Mutating a minibinder against a bacterial glutaredoxin

The target is a bacterial glutaredoxin: MAEVIIYRTQYCPYCDMAKRLFREMEVPFEEIDITHDPEARAELIQRTGGKRTVPQIFINGTSVGGFTDVQALRRSGELDTMLATQ

The starting binder is: GPDEELRPQIVLYDENGNFTPAIYANGSIAVGGEQKLPGEDDEEQMRFVRMAARVIRRSPFLRRQLMRQYRRARRSRRFRRVMRKLLRVLR

The predicted pose of the binder on its target:
């Protein structure tokens, strides 16, 4: 089973769209809400090499980017491959 | 509520009902599948301003939506600043 982690904030439309995408694919995911959590925000920045945007999505520990990056992986078939390698 | 700065003031939808740019009370912009976290990085804010402008400029529908919502928006200091930048680019 693949590990999917979504870093997010409150009031984030692209975060909601990312969650919907994984729900529609019936893929479980964990959310990390960084809205009021400076330690989680620092973790996001460190794990992405400096990105200060949400959503930030990790699949099996690999940073895949934001919502449009995940959409592109879905369109190419690479998302299914990444989700299947666990 | 207590998190007014975290709330969007402008939320745009294209003619098909798909979400497109949003502008927040704290000056953050959501566009291109990402939302900039609040902070002081003017260069990254301008990058998001230009991305939002590119989307809005092509669509009279979005431009009308923007102006309608802007007239009704609560105009915090950070929101006014980012909107001034956006409207300048849209001219």
């Amino acid at each position: 089973m693949a590990e999917v982690i979504i870093y997010r904030t409150q009031y984030c439309p692209y975060c909601d769209m990312a969650k919907r995408l994984f729900r529609e694919m019936e893929v479980p995911f964990e959310e990390i809400d960084i809205t009021h959590d400076p330690e989680a925000r620092a973790e996001l920045i460190q794990r992405t090499g400096g990105k200060r945007t949400v959503p930030q999505i990790f699949i099996n520990g690999t940073s895949v980017g934001g919502f449009t990056d995940v959409q592109a992986l879905r369109r190419s078939g690479e998302l299914d491959t990444m989700l299947a390698t666990q | 509520g207590p998190d007014e700065e975290l709330r969007p003031q402008i939320v745009l939808y294209d003619e098909n009902g798909n979400f497109t740019p949003a502008i927040y009370a704290n000056g953050s912009i959501a566009v291109g599948g990402e939302q900039k976290l609040p902070g002081e990085d003017d260069e990254e804010q301008m990058r998001f301003v230009r991305m939002a402008a590119r989307v809005i400029r092509r669509s009279p529908f979005l431009r009308r939506q923007l102006m309608r919502q802007y007239r009704r928006a609560r105009r915090s200091r950070r929101f006014r600043r980012v909107m001034r930048k956006l409207l300048r680019v849209l001219r």

None of these binders has been made or assayed, so every structure and binding effect here is a prediction.

Trial 1. Q: What does L6Y do in a binder loop? A: The mutation is computed to be neutral. Leu6 packs against the target's Tyr11 and Thr35. Tyr6 does the same, reaches His36 and hydrogen-bonds to the Thr35 backbone. The added contacts bring no clear predicted gain, and the starting design remains the parent, the best so far.

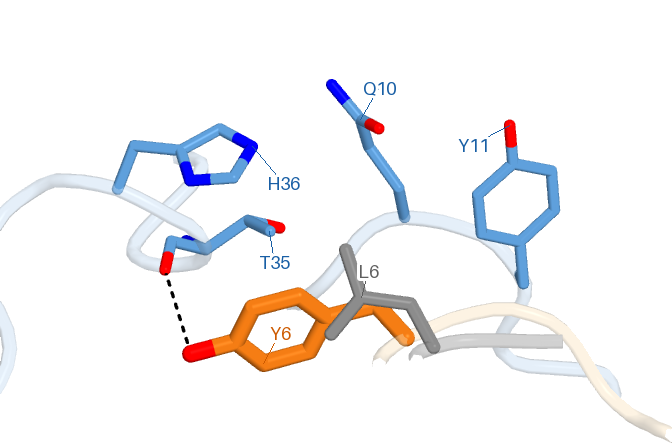
L6Y beside target Gln10, Tyr11, Thr35 and His36, with the old side chain gray, the new one orange and target residues blue. The close-ups each come from a single predicted structure, whose polar contacts are dashed; only those that persist from model to model count as bonds in the text.

Trial 2. Q: How do R7Q, F19Y and F48E fare together? A: They are computed to be strongly unfavorable. In the parent, loop residue Arg7 packs against and hydrogen-bonds to the target's Tyr11. Phe19, also in a loop, rests on target Pro13, Tyr14 and Met17, and Phe48 in the first helix meets target Thr53. The variant cannot be placed reliably on the target. Making the phenylalanine sites more polar may hurt, but no mutation is isolated, and the parent stays.

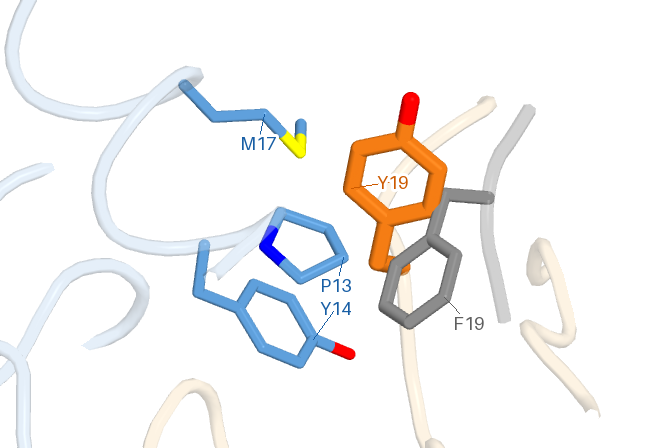
F19Y beside target Pro13, Tyr14 and Met17.

Trial 3. Q: What follows from P8Y, V31L and K36L? A: The computed effect is strongly unfavorable, so none is kept. Loop residue Pro8 grazes the target's Tyr11, while Tyr8 makes no lasting contact. On the binder's strands, position 31 still only brushes target Tyr14, and position 36 Arg52 and Thr53. These small differences do not explain the loss.

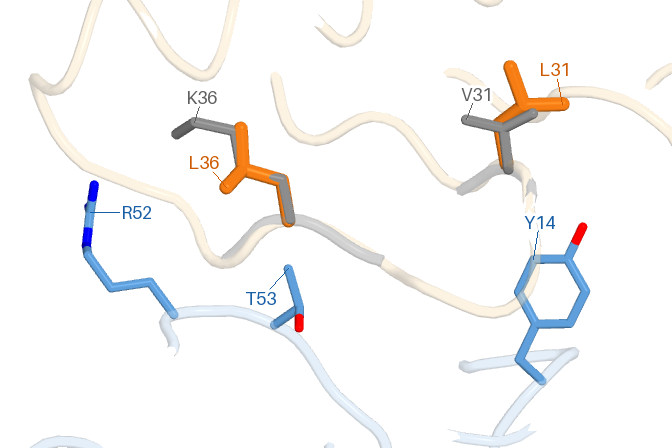
K36L and V31L near target Tyr14, Arg52 and Thr53.

Trial 4. Q: What happens with F19M? A: Predicted binding is essentially unchanged. Met19 keeps Phe19's packing on the target's Pro13 and Tyr14 but gives up Met17. A flexible nonpolar side chain apparently covers enough of this hydrophobic patch to stand in for the ring. The parent keeps Phe19.

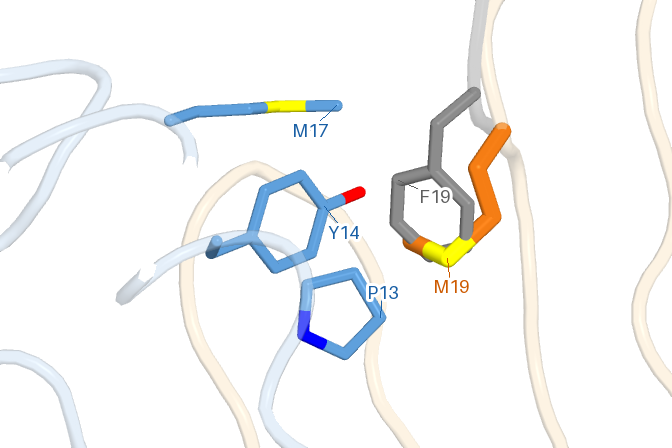
F19M beside target Pro13, Tyr14 and Met17.

Trial 5. Q: What is the effect of K36S, in the binder's fourth strand? A: It is computed to be favorable, and this variant becomes the parent. Lysine and serine both make only glancing contact with the target's Arg52 and Thr53, so the contacts do not explain the gain. Removing a positive charge near Arg52 might help, although leucine also removes it in trial 3, where other mutations obscure its effect.

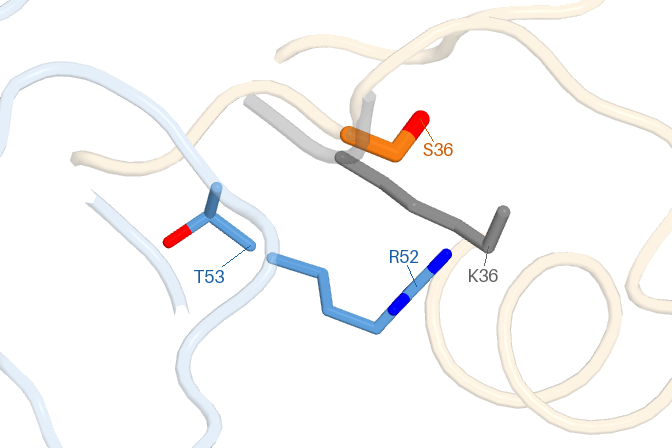
K36S near target Arg52 and Thr53.

Trial 6. Q: How does Y13D, in the binder's first strand, turn out? A: This mutation is computed to be highly unfavorable and is discarded. Neither Tyr13 nor Asp13 holds any contact with the target. The cause may lie within the binder, since aspartate suits strands poorly and cannot replace an aromatic ring's packing.

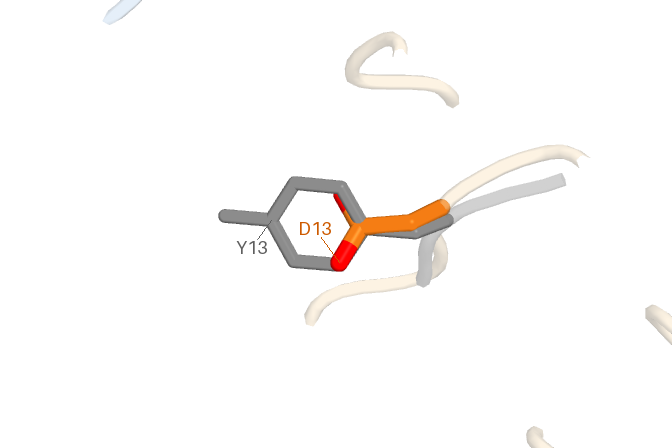
Y13D, with no target residue near enough to draw.

Trial 7. Q: What do L6I, P8R and Q35M do as a set? A: The set is computed to be strongly unfavorable. Ile6 keeps the target's Tyr11 but trades Thr35 for Gln10, and Arg8 brushes Pro13 instead of Tyr11. In the fourth strand, Met35 retains Gln35's packing on target Cys12 and its backbone hydrogen bond with Val54, yet no longer packs on Val54. The binder's Glu34 also loses its hydrogen bond to Thr53. The cost cannot be assigned to one mutation, and the parent stands.

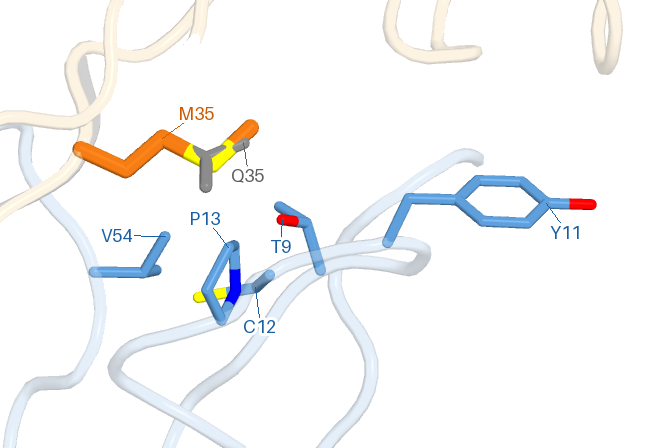
Q35M among target Thr9, Tyr11, Cys12, Pro13 and Val54.

Trial 8. Q: What comes of combining G32S, E34N and L37F? A: A strongly unfavorable change is computed, and the variant is dropped. Ser32 preserves the backbone hydrogen bond to the target's Tyr14, while Asn34 packs on Thr53 without Glu34's hydrogen bond. Loop residue Leu37 nestles among target Ile34, Arg41, Arg52 and Val54 and bonds backbone to backbone with Arg52. Phe37 keeps only Arg41, and the binder's Gln35 stops packing on Val54. The ring may be too bulky, though it is not tried alone.

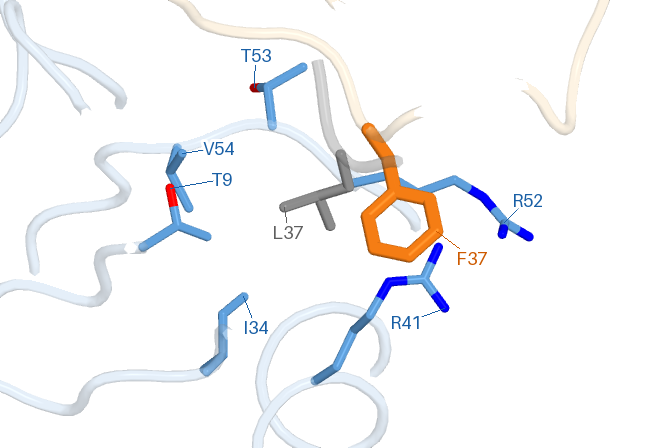
L37F among target Thr9, Ile34, Arg41, Arg52, Thr53 and Val54.

Trial 9. Q: And L37I on its own? A: It is computed to be strongly unfavorable, so Leu37 stays. Ile37 packs on the target's Arg41, Arg52 and Thr53 but loses Ile34, Val54 and the backbone hydrogen bond with Arg52. Nearby, the binder's Gln35 no longer packs on Cys12 or Val54. Isoleucine matches leucine in size but branches closer to the backbone. Together with the phenylalanine variant, this suggests that the site needs leucine's shape as well as its hydrophobicity.

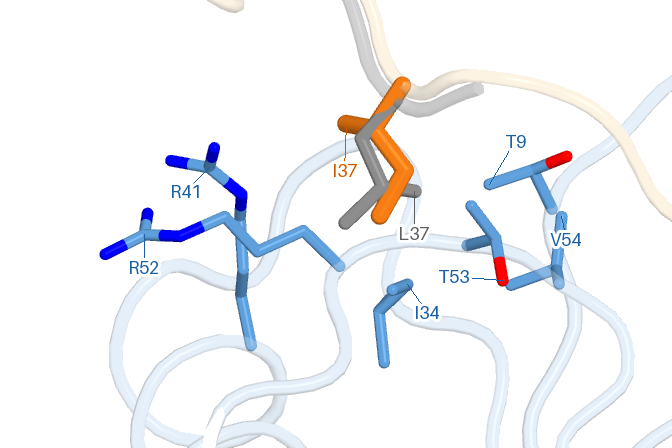
L37I among target Thr9, Ile34, Arg41, Arg52, Thr53 and Val54.

Trial 10. Q: How does the binder respond to L6Y, T20K and G32N? A: The combination is computed to be favorable and becomes the parent. Tyr6 again adds packing on the target's His36 and a hydrogen bond to the Thr35 backbone. Lys20, in the second strand, gives up Thr20's faint touch on target Tyr14, while Asn32 keeps the backbone hydrogen bond to that residue. Elsewhere in the binder, Asp3 gains a hydrogen bond to His36, Pro8 settles against Tyr11, and Glu34 loses its bond to Thr53. A better-seated N-terminal loop could explain the gain, but L6Y alone is neutral in trial 1, so no single mutation earns the credit.

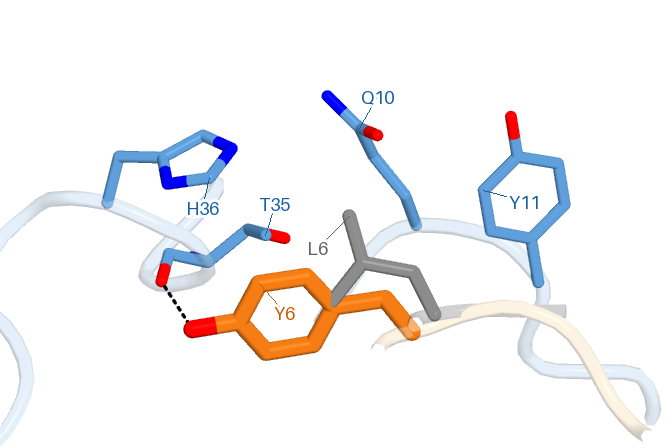
L6Y beside target Gln10, Tyr11, Thr35 and His36.

Trial 11. Q: What do V49A, M67R and V82A do, one in each binder helix? A: Their computed effect is neutral. None of these positions holds contact with the target before or after, which probably explains the tolerance. The parent is unchanged.

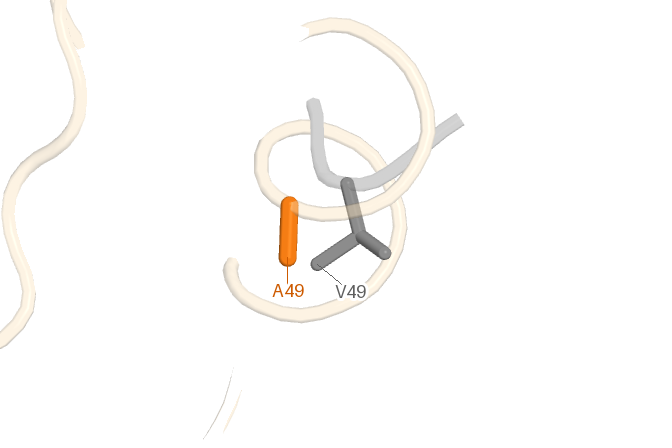
V49A, with no target residue near enough to draw.

Trial 12. Q: What is the result of G33R, P38D and R47L? A: They are computed to be highly unfavorable and are not kept. The parent's loop residues Gly33 and Pro38 hydrogen-bond through their backbones to the target's Tyr14 and Arg41, respectively, while Arg47 in the first helix skims Thr53. No dependable bound arrangement emerges for the variant. Glycine's flexibility and proline's rigidity may shape these loops, but their roles are not separated here.

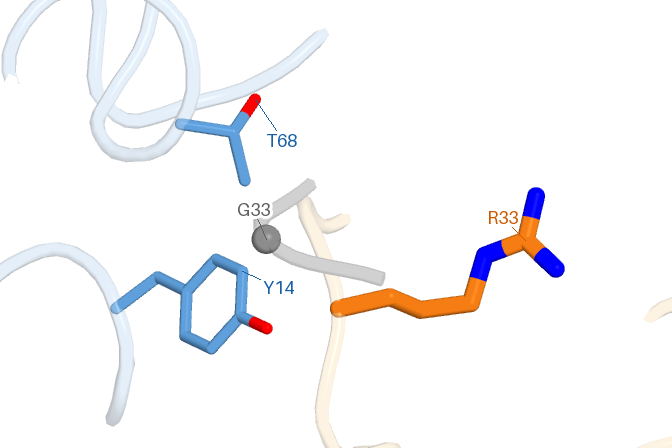
G33R near target Tyr14 and Thr68.

Trial 13. Q: What does V49A do by itself? A: The prediction hardly moves. Neither valine nor alanine at this helix position engages the target, in agreement with trial 11. Val49 stays in the parent.

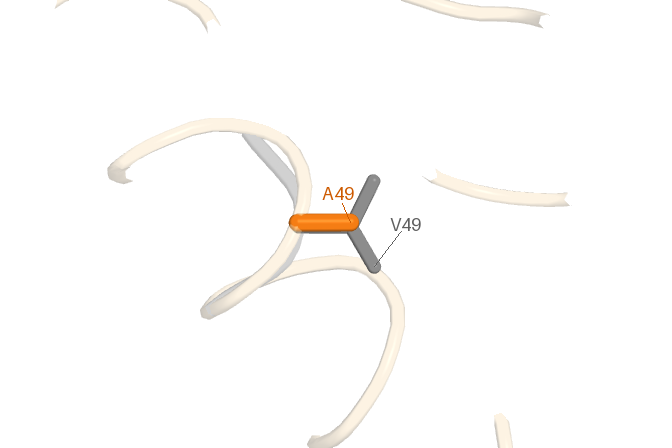
V49A, with no target residue close enough to show.

Trial 14. Q: How do G39T, M51R and V82A fare? A: Together they are computed to be neutral. Loop residue Gly39 only grazes the target's Arg41, and Thr39 loses that touch. Helix positions 51 and 82 form no stable target contact either way. The binder's Glu34 gains packing on Thr53 without clear predicted benefit, so the parent is retained.

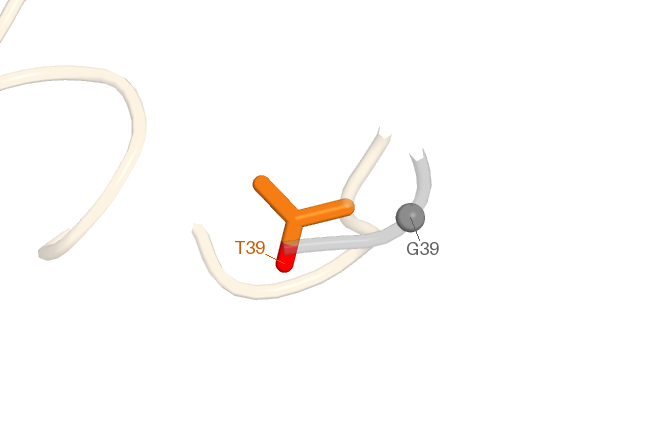
G39T, with no target residue near enough to draw.

Trial 15. Q: What about M51R alone? A: No appreciable change is computed. Arg51, like Met51, makes no persistent contact with the target, so the added charge presumably has little to act on there. The parent keeps methionine.

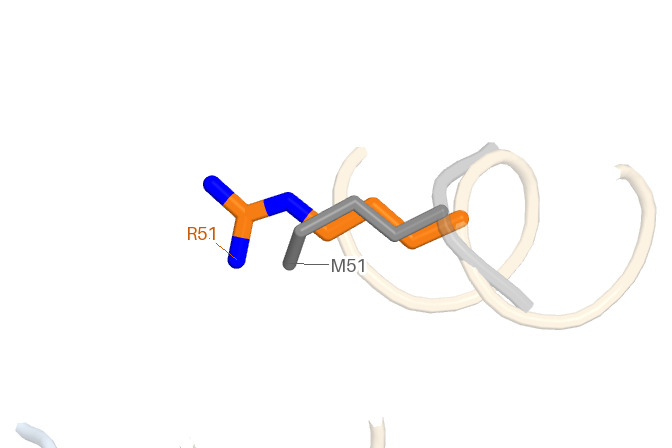
M51R, with no target residue close enough to show.

Trial 16. Q: What happens with Y24F, G33V and L37I? A: The outcome is computed to be strongly unfavorable, and the parent stays. Tyr24, in the second strand, packs on the target's Tyr11 and hydrogen-bonds to its backbone, presumably through the hydroxyl that phenylalanine lacks. Valine may strain the Gly33 loop at target Tyr14. The variant's placement is too uncertain to read contacts from. Given trial 9, L37I could account for the loss, leaving the other mutations' effects unknown.

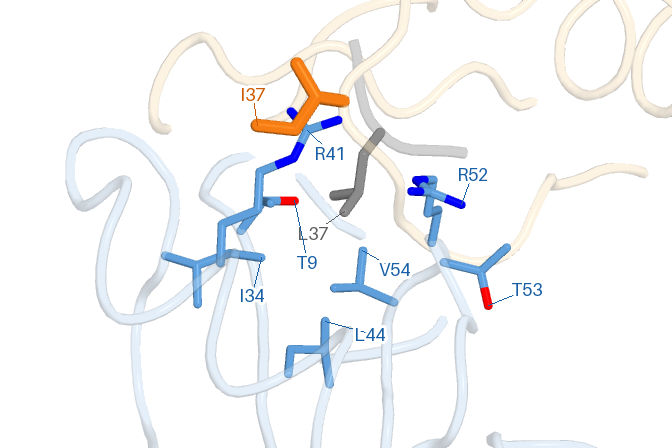
L37I, with the variant overlaid on the parent's pose, among target Thr9, Ile34, Arg41, Leu44, Arg52, Thr53 and Val54.

Trial 17. Q: What do R7H, F19Y and A30L do together? A: They are computed to be strongly unfavorable and are discarded. The parent's Arg7 engages the target's Tyr11, while Phe19 and Ala30, the latter in the third strand, both pack on Tyr14. The variant has no trustworthy position on the target. Histidine may lack arginine's reach, and the larger residues may crowd Tyr14. As in trial 2, F19Y is not isolated.

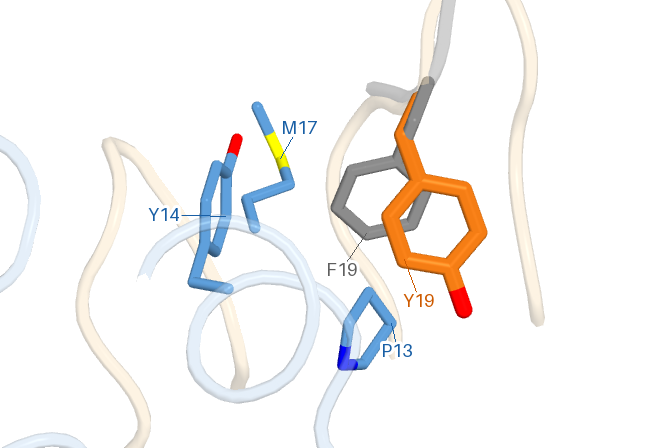
F19Y beside target Pro13, Tyr14 and Met17.

The best design overall is the parent from trial 10, carrying L6Y, T20K, G32N and K36S. It has a confidently modelled interface and is predicted to bind better than the start.

Its sequence is: GPDEEYRPQIVLYDENGNFKPAIYANGSIAVNGEQSLPGEDDEEQMRFVRMAARVIRRSPFLRRQLMRQYRRARRSRRFRRVMRKLLRVLR

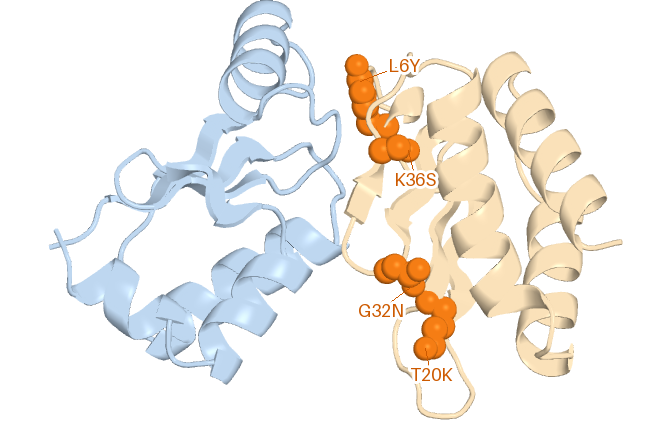
The final complex, with the target pale blue, the binder pale orange and side chains that differ from the start as orange spheres.

The predictions favor leucine at binder position 37, fitted among the target's Ile34, Arg41, Arg52 and Val54, with backbone hydrogen bonds from the binder's Gln35, Leu37 and Pro38 to Val54, Arg52 and Arg41, respectively. Phe48 packs on target Thr53, and small, uncharged serine is preferred to lysine at position 36.

Around the target's Tyr11, the favored design keeps Arg7 and Tyr24, which both pack and hydrogen-bond, along with Pro8. Position 6 accepts leucine or tyrosine, the latter joining Asp3 at target His36. The target's Pro13 and Tyr14 suit a nonpolar residue at 19, either phenylalanine or methionine, while small Ala30 and the backbones of Asn32 and Gly33 also meet Tyr14.

The predictions argue most directly against isoleucine at 37 and aspartate at 13, even though the latter lies off the interface. Tyrosine at 19, phenylalanine at 37 and replacements for Arg7 or Gly33 deserve caution, but appear only in unfavorable combinations. The substitutions tried at helix positions 49, 51, 67 and 82 are tolerated without predicted gain.